# Side-chain swaps in a nanobody against a DUF6877 family protein

The target is a DUF6877 family protein from Companilactobacillus sp. 419-1.2, possibly just one domain of it. Every structure here is computed, and each gain, loss or tie in binding is likewise calculated rather than measured.

Target sequence: MDDYFKPDTKSLMKKNPIEIFQEIYLKLPYWVATDIDNRMQDWIRMGGRANDRYMWAQIDYSKASLEMGGRKGEL

Starting nanobody (VHH, 124 residues): QVQLVESGGGLVQAGDSLRVSCAGSGFNVGNALMGWFRQAPGKEREFVASIRKDGSIEYADSVRGRFTISRDNAESMMYLQMNSLKPEDTAVYYCAAGYVFAGAEVTESNFPYWGQGTQVTVSS

Modelled complex:
Amino acid sequence: MDDYFKPDTKSLMKKNPIEIFQEIYLKLPYWVATDIDNRMQDWIRMGGRANDRYMWAQIDYSKASLEMGGRKGEL
Amino acid sequence: QVQLVESGGGLVQAGDSLRVSCAGSGFNVGNALMGWFRQAPGKEREFVASIRKDGSIEYADSVRGRFTISRDNAESMMYLQMNSLKPEDTAVYYCAAGYVFAGAEVTESNFPYWGQGTQVTVSS
Repeated sequence: MDDYFKPDTKSLMKKNPIEIFQEIYLKLPYWVATDIDNRMQDWIRMGGRANDRYMWAQIDYSKASLEMGGRKGEL
Repeated sequence: QVQLVESGGGLVQAGDSLRVSCAGSGFNVGNALMGWFRQAPGKEREFVASIRKDGSIEYADSVRGRFTISRDNAESMMYLQMNSLKPEDTAVYYCAAGYVFAGAEVTESNFPYWGQGTQVTVSS
């Protein structure tokens, strides 16, 4: 699967925040997606790295926004 | 959810024009990286054209000057106008949607969402 049976678990767990954001970007409300995109770009421009804690915080925010959007649909 | 549906494919003769369409739903087409790809039998899928949310457009060299990408954000549509078609343009045409980090080069990996494709066949 990995080098024993398949790709190792590290490979599956190593999507960086930009790769995760790519997958959810189109599901986010327009203004949320734009805001997070700008925050992530600013961080990188300032010399930050894609795997920094700040970038992961943006992913947490993104996921919370998706959950709230789903709850709106239920409510 | 995010969905992409192509239409407008068909059989045409060399030199003809054809427009293929992509209907997007569940997302804002104007806020997305949008693209066209194609795959001919026995070949790898190749980039055709893309349009970024800021409106900047790229074309593969093989189609530049003959193909025009456009979108209609109000109708949630993207189009590929294909003029001066050649037998070499025969392929399944896919629309795709995604995201590209500003300043980064557009590659296939930027597109997590794909339509099922529409067949374009150009006879000689």

Numbering is sequential along each chain and follows no antibody scheme.

The nanobody sits on a helical surface of the target. In CDR1, F27 and A32 lie against target L26, while N31 meets target Y25 and Y30. In CDR3, Y99 reaches target F21, Q22, Y25 and D37, F101 covers target I18, M40, Q41 and I44, and A102 adjoins target Q41. Binder S109 and N110 hydrogen-bond to target Q22, and binder Y113 rests on target L26 and hydrogen-bonds to the backbone of target E23.

Each step swaps nanobody residues in the parent sequence, the best design so far, and is compared with it.

## Step 1: Y99V and N110Y

In CDR3, Y99 lies against target F21, Q22, Y25 and D37, hydrogen-bonding to the last, and N110 hydrogen-bonds to target Q22. The double swap ranks far lower and yields no reliable pose. Valine lacks tyrosine's reach and hydroxyl, and a ring at 110 may be too bulky, so either could be responsible.

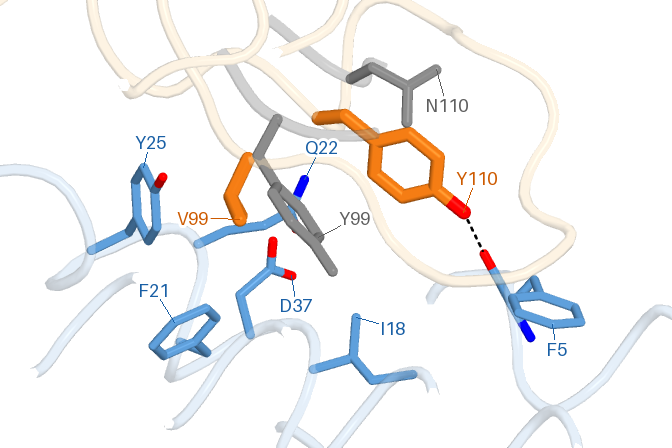
Y99V and N110Y near target F21, Q22, Y25 and D37, with old side chains gray, new ones orange and target residues blue. Each close-up shows one of several predicted models, with close polar atoms joined by dashes; the text goes by what most predictions agree on, which may be fewer bonds.

## Step 2: N31R and Y99R

N31 in CDR1 touches target Y30 and hydrogen-bonds to target Y25 through both backbone and side chain, while Y99 bonds to target D37. Predicted affinity decreases sharply, and the complex cannot be placed with confidence. Arginine at 99 could in principle pair with the aspartate, but it may be a poor substitute for a ring beside aromatic neighbours. The share due to N31R is unknown.

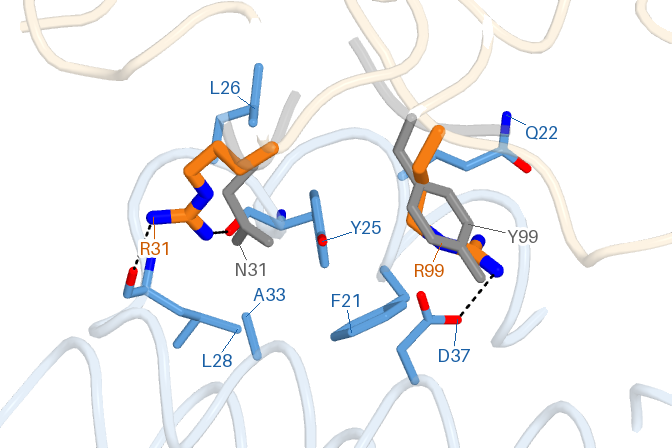
N31R and Y99R with target F21, Q22, Y25, L26 and D37.

## Step 3: N28R

N28 in CDR1 only grazes target Y30. With arginine here, the modelled interaction gets stronger. R28 now lies against Y30, probably because its long chain and flat, charged tip suit an aromatic ring. N28R enters the parent sequence.

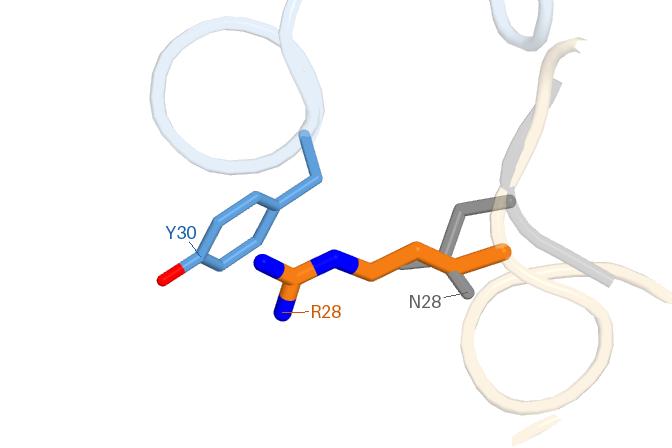
N28R beside target Y30.

## Step 4: A97L and Y99R

A97 in CDR3 makes marginal contact with target L26, and Y99 sits against target F21, Q22, Y25 and D37. This variant is far inferior by the score, with no dependable pose. Y99R has now fared badly with different partners, which casts suspicion on it, though leucine may also crowd the base of the loop.

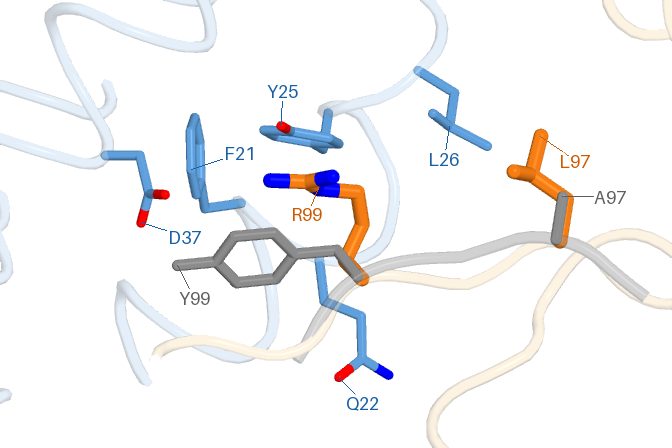
A97L and Y99R laid onto the parent's pose, with target F21, Q22, Y25, L26 and D37.

## Step 5: N110E

The amide of N110 hydrogen-bonds to target Q22. Glutamate is predicted to diminish binding. E110 still touches Q22 but loses the bond, and a new one from the backbone of binder Y99 to Q22 does not make up the difference. The shorter, neutral amide, which can both donate and accept, seems the better partner.

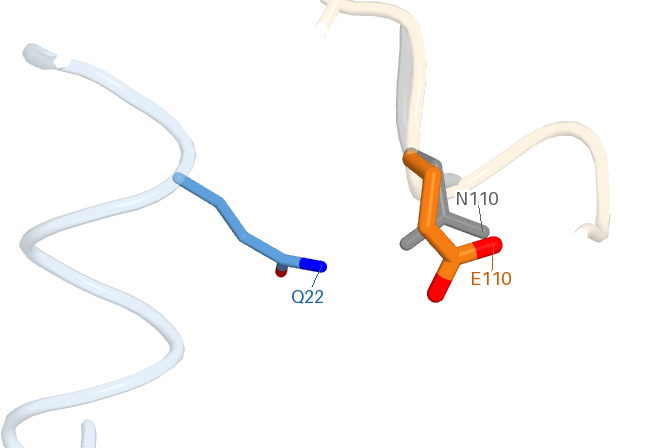
N110E beside target Q22.

## Step 6: N31L and F101L

N31 bonds to target Y25 through backbone and side chain, and F101 covers target I18, M40, Q41 and I44. Together the swaps rank higher, and both join the parent sequence.

L31 keeps the backbone bond and lies against target Y30. L101 retains target M40, Q41 and I44, and binder K53 in CDR2 gains a salt bridge to target D37. Leucine may fit these largely nonpolar surfaces more comfortably, but neither swap can be credited alone.

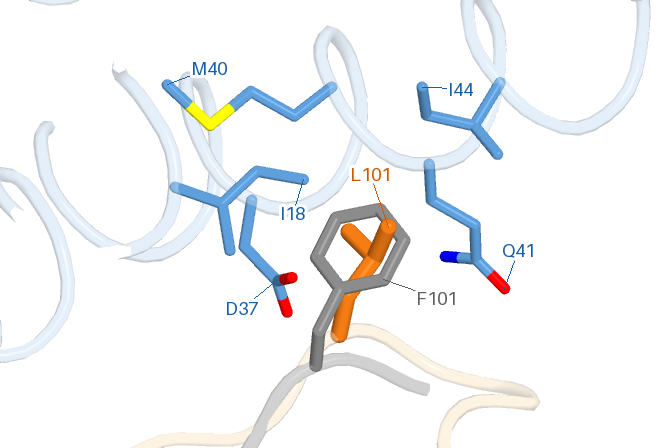
F101L among target I18, D37, M40, Q41 and I44.

## Step 7: R28D and L31R

R28 and L31 both rest on target Y30, and the L31 backbone bonds to target Y25. The modelled interaction gets much weaker. R31 preserves the leucine's contacts, whereas D28 has no lasting contact with the target. Losing the arginine's packing on Y30 is a likely cost, and a charge at 31 may add to it.

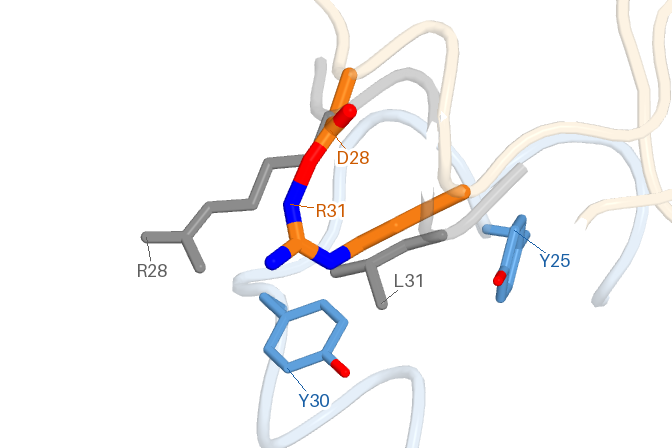
R28D and L31R with target Y25 and Y30.

## Step 8: G98N

G98 in CDR3 brushes target Y25 and L26. Asparagine ranks far lower and leaves the pose uncertain. There may be no room for a side chain here, or the loop may need glycine's backbone freedom to position binder Y99.

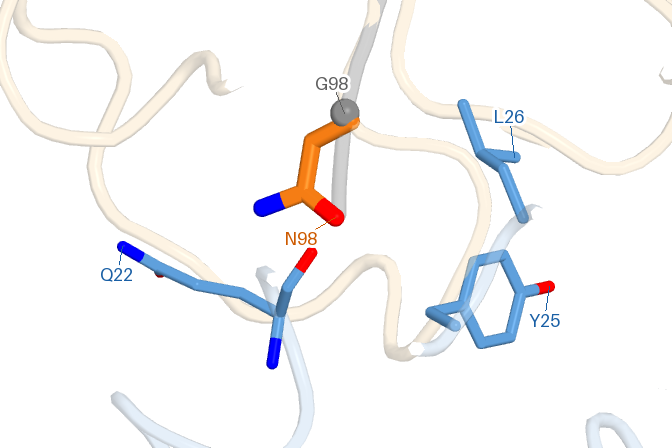
G98N laid onto the parent's pose, with target Q22, Y25 and L26.

## Step 9: A104F and Y113H

In CDR3, A104 has no persistent target contact, and Y113 rests on target L26. Predicted affinity increases, so the parent sequence takes both swaps. F104 just reaches target I18 and I44, while H113 stays on L26. The phenylalanine might extend the nonpolar cover, but such light contact does not clearly explain the gain, and the two effects cannot be separated.

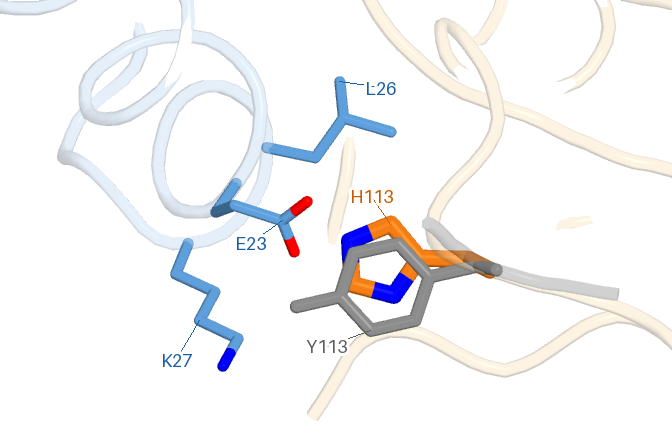
Y113H near target E23, L26 and K27.

## Step 10: K53W and Y99L

Both old residues engage target D37, K53 by a salt bridge and Y99 by a hydrogen bond alongside its ring contacts. The pair is predicted to diminish binding severely, and no credible pose emerges. Stripping the aspartate of both polar partners is a plausible cause, as is the bulk of tryptophan.

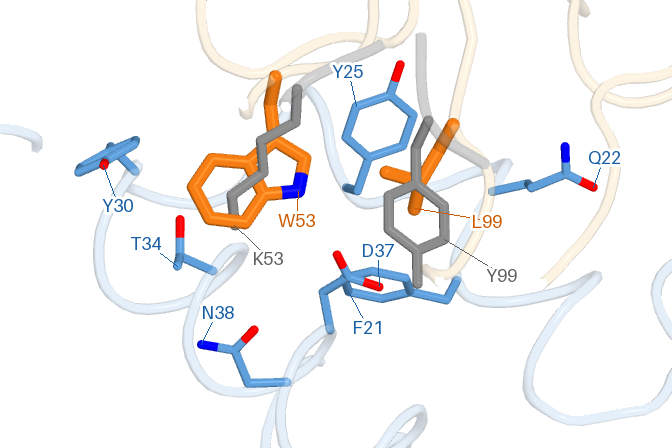
K53W and Y99L with target F21, Q22, Y25, Y30, T34 and D37.

## Step 11: A97S and Y99I

A97 skims target L26, and Y99 spans target F21, Q22, Y25 and D37. The design ranks far below the parent sequence, without a trustworthy pose. Isoleucine joins valine and leucine in suggesting that hydrophobicity alone is insufficient at 99, although each came with a second swap.

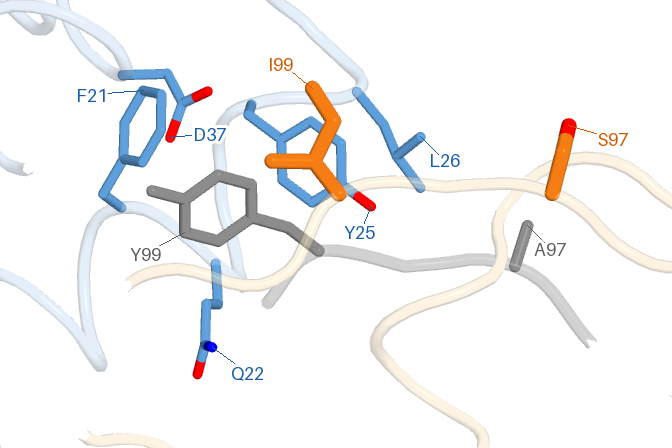
A97S and Y99I with target F21, Q22, Y25, L26 and D37.

## Step 12: F27L and A102L

F27 in CDR1 sits on target L26, and A102 in CDR3 on target Q41. The result is inferior by the score. Both leucines keep those partners, but binder A32 loses contact with L26. The phenylalanine ring may help seat CDR1, or the larger side chain at 102 may shift the fit.

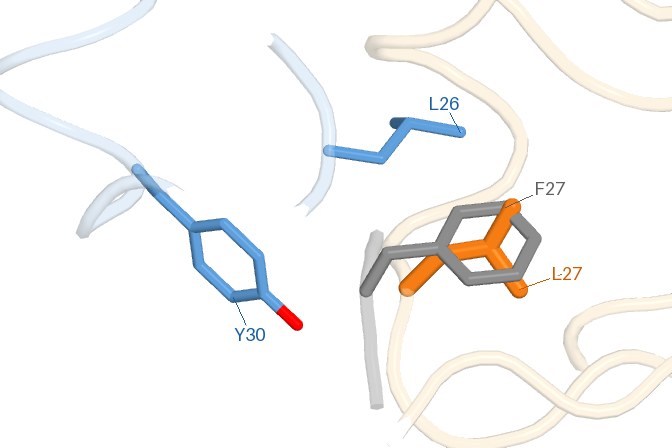
F27L near target L26 and Y30.

## Step 13: R28T and L31R

R28 and L31 share target Y30, with L31 also bonded to target Y25 through its backbone. Predicted affinity decreases. T28 makes no sustained contact, while R31 holds the same partners as leucine. The drop is milder than with aspartate in step 7, hinting that a negative charge at 28 is an extra burden, though the parent sequence has since changed.

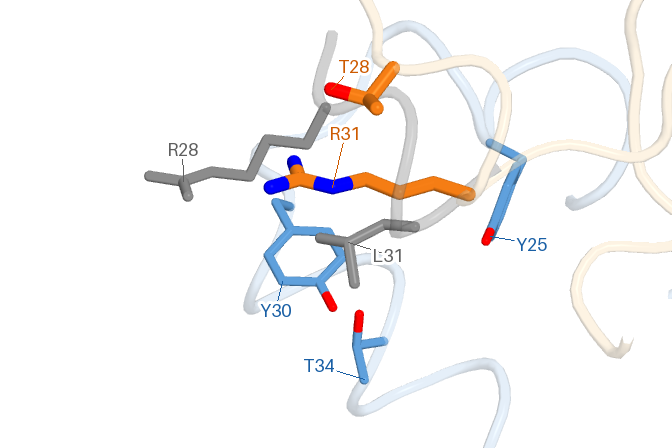
R28T and L31R with target Y25, Y30 and T34.

## Step 14: F27H and Y99W

F27 lies on target L26, and Y99 combines contacts to target F21, Q22 and Y25 with its bond to target D37. The modelled interaction gets weaker, although the pose survives. H27 remains on L26, and W99 keeps all the tyrosine's partners, including the hydrogen bond, and adds target I18.

An aromatic hydrogen-bond donor thus appears able to hold the site. The contacts do not explain the loss, which could reflect tryptophan's size or histidine's polarity.

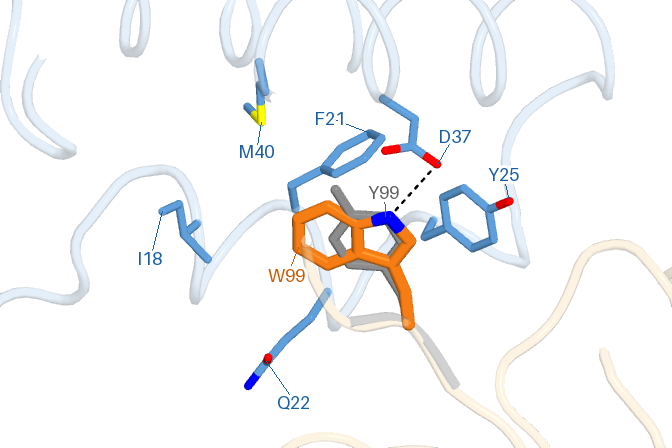
Y99W among target I18, F21, Q22, Y25, D37 and M40.

## Step 15: Y99D

Here Y99, with its bond to target D37 and contacts to target F21, Q22 and Y25, is swapped alone. Predicted affinity falls steeply, and no convincing pose remains. This loss belongs to position 99 itself. Aspartate probably leaves the ring's space empty while bringing a like charge toward D37.

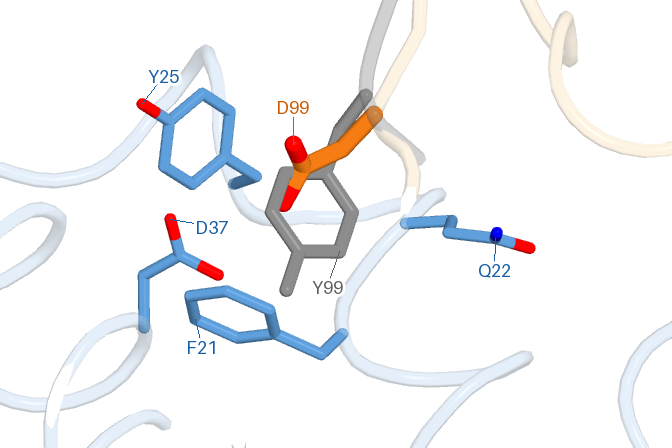
Y99D with target F21, Q22, Y25 and D37.

## Step 16: L101Y

In the current parent sequence, L101 touches target I18, M40, Q41 and I44. Tyrosine is far inferior by the score. Y101 keeps the others but loses M40, and binder A102 comes away from Q41. Since phenylalanine covered this whole patch in the starting design, the hydroxyl's added length and polarity may be more troublesome than the ring.

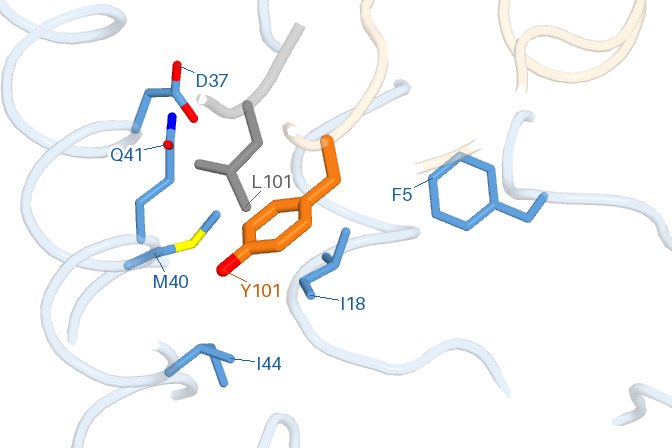
L101Y near target I18, D37, M40, Q41 and I44.

## Step 17: H113T

H113 rests on target L26. Threonine ranks about level, and the parent sequence keeps histidine. T113 has only faint contact with L26, and binder A32 loses its own. These contacts seem to matter little, which also cautions against blaming the same A32 loss for the result of step 12.

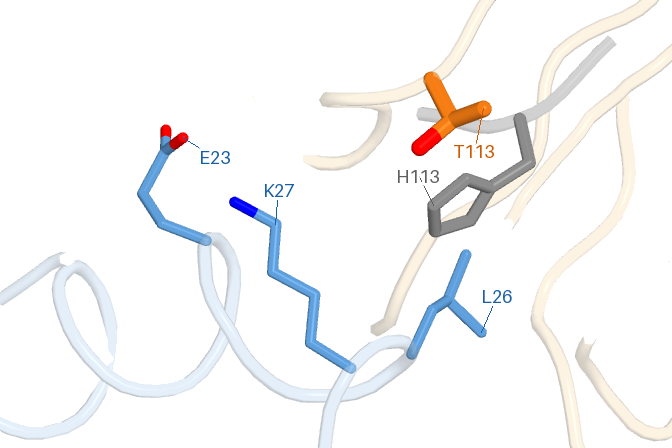
H113T near target E23, L26 and K27.

## Step 18: S109R

S109 in CDR3 hydrogen-bonds to target Q22 through its backbone. Predicted affinity is essentially unchanged with arginine, so serine stays. R109 preserves the bond and adds contact with target F5, to no evident benefit. The position is probably tolerant because its bond needs no particular side chain.

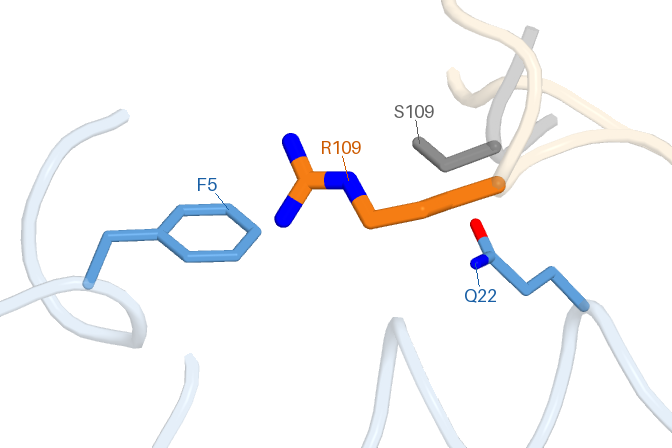
S109R with target F5 and Q22.

## The resulting design

The best design is the one from step 9, carrying N28R, N31L, F101L, A104F and Y113H. It ranks far higher than the starting nanobody, and its interface is predicted with confidence.

Final sequence: QVQLVESGGGLVQAGDSLRVSCAGSGFRVGLALMGWFRQAPGKEREFVASIRKDGSIEYADSVRGRFTISRDNAESMMYLQMNSLKPEDTAVYYCAAGYVLAGFEVTESNFPHWGQGTQVTVSS

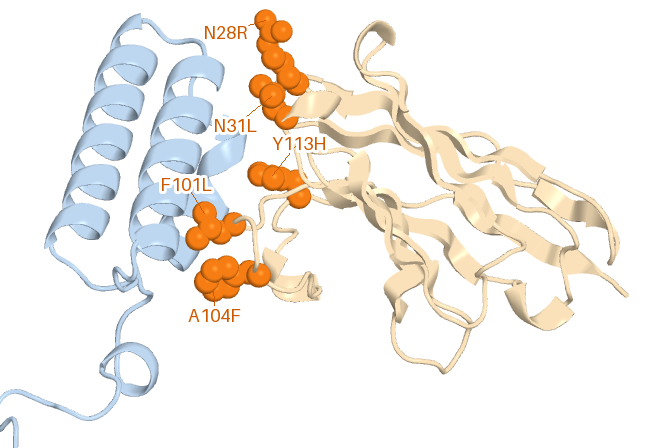
The whole final complex, with the target pale blue, the binder pale orange and side chains that differ from the start as orange spheres.

## What this target wants from a binder

The predictions favor an aromatic hydrogen-bond donor at binder position 99, preferably tyrosine, lying against target F21, Q22 and Y25 and bonding to target D37. Every design with an aliphatic or charged residue there loses its pose. Glycine is favored next door at 98, and binder K53 gives D37 a charged partner, though its value is not tested alone.

Around target Y30, the best-ranked arrangement is arginine at binder 28 with leucine at 31, whose backbone bonds to target Y25. The patch of target I18, M40, Q41 and I44 suits a nonpolar side chain at binder 101, with leucine in the best design and F104 at its edge. Target Q22 prefers asparagine to glutamate at binder 110. Target L26 is covered by binder V2, F27, A32 and H113, and both designs that replace F27 rank lower, each with a second swap. Binder 109 and 113 tolerate the single swaps tried.

The computed results argue against losing the ring at 99, asparagine at 98, tyrosine at 101, an acid at 110, and a short polar residue at 28 paired with arginine at 31.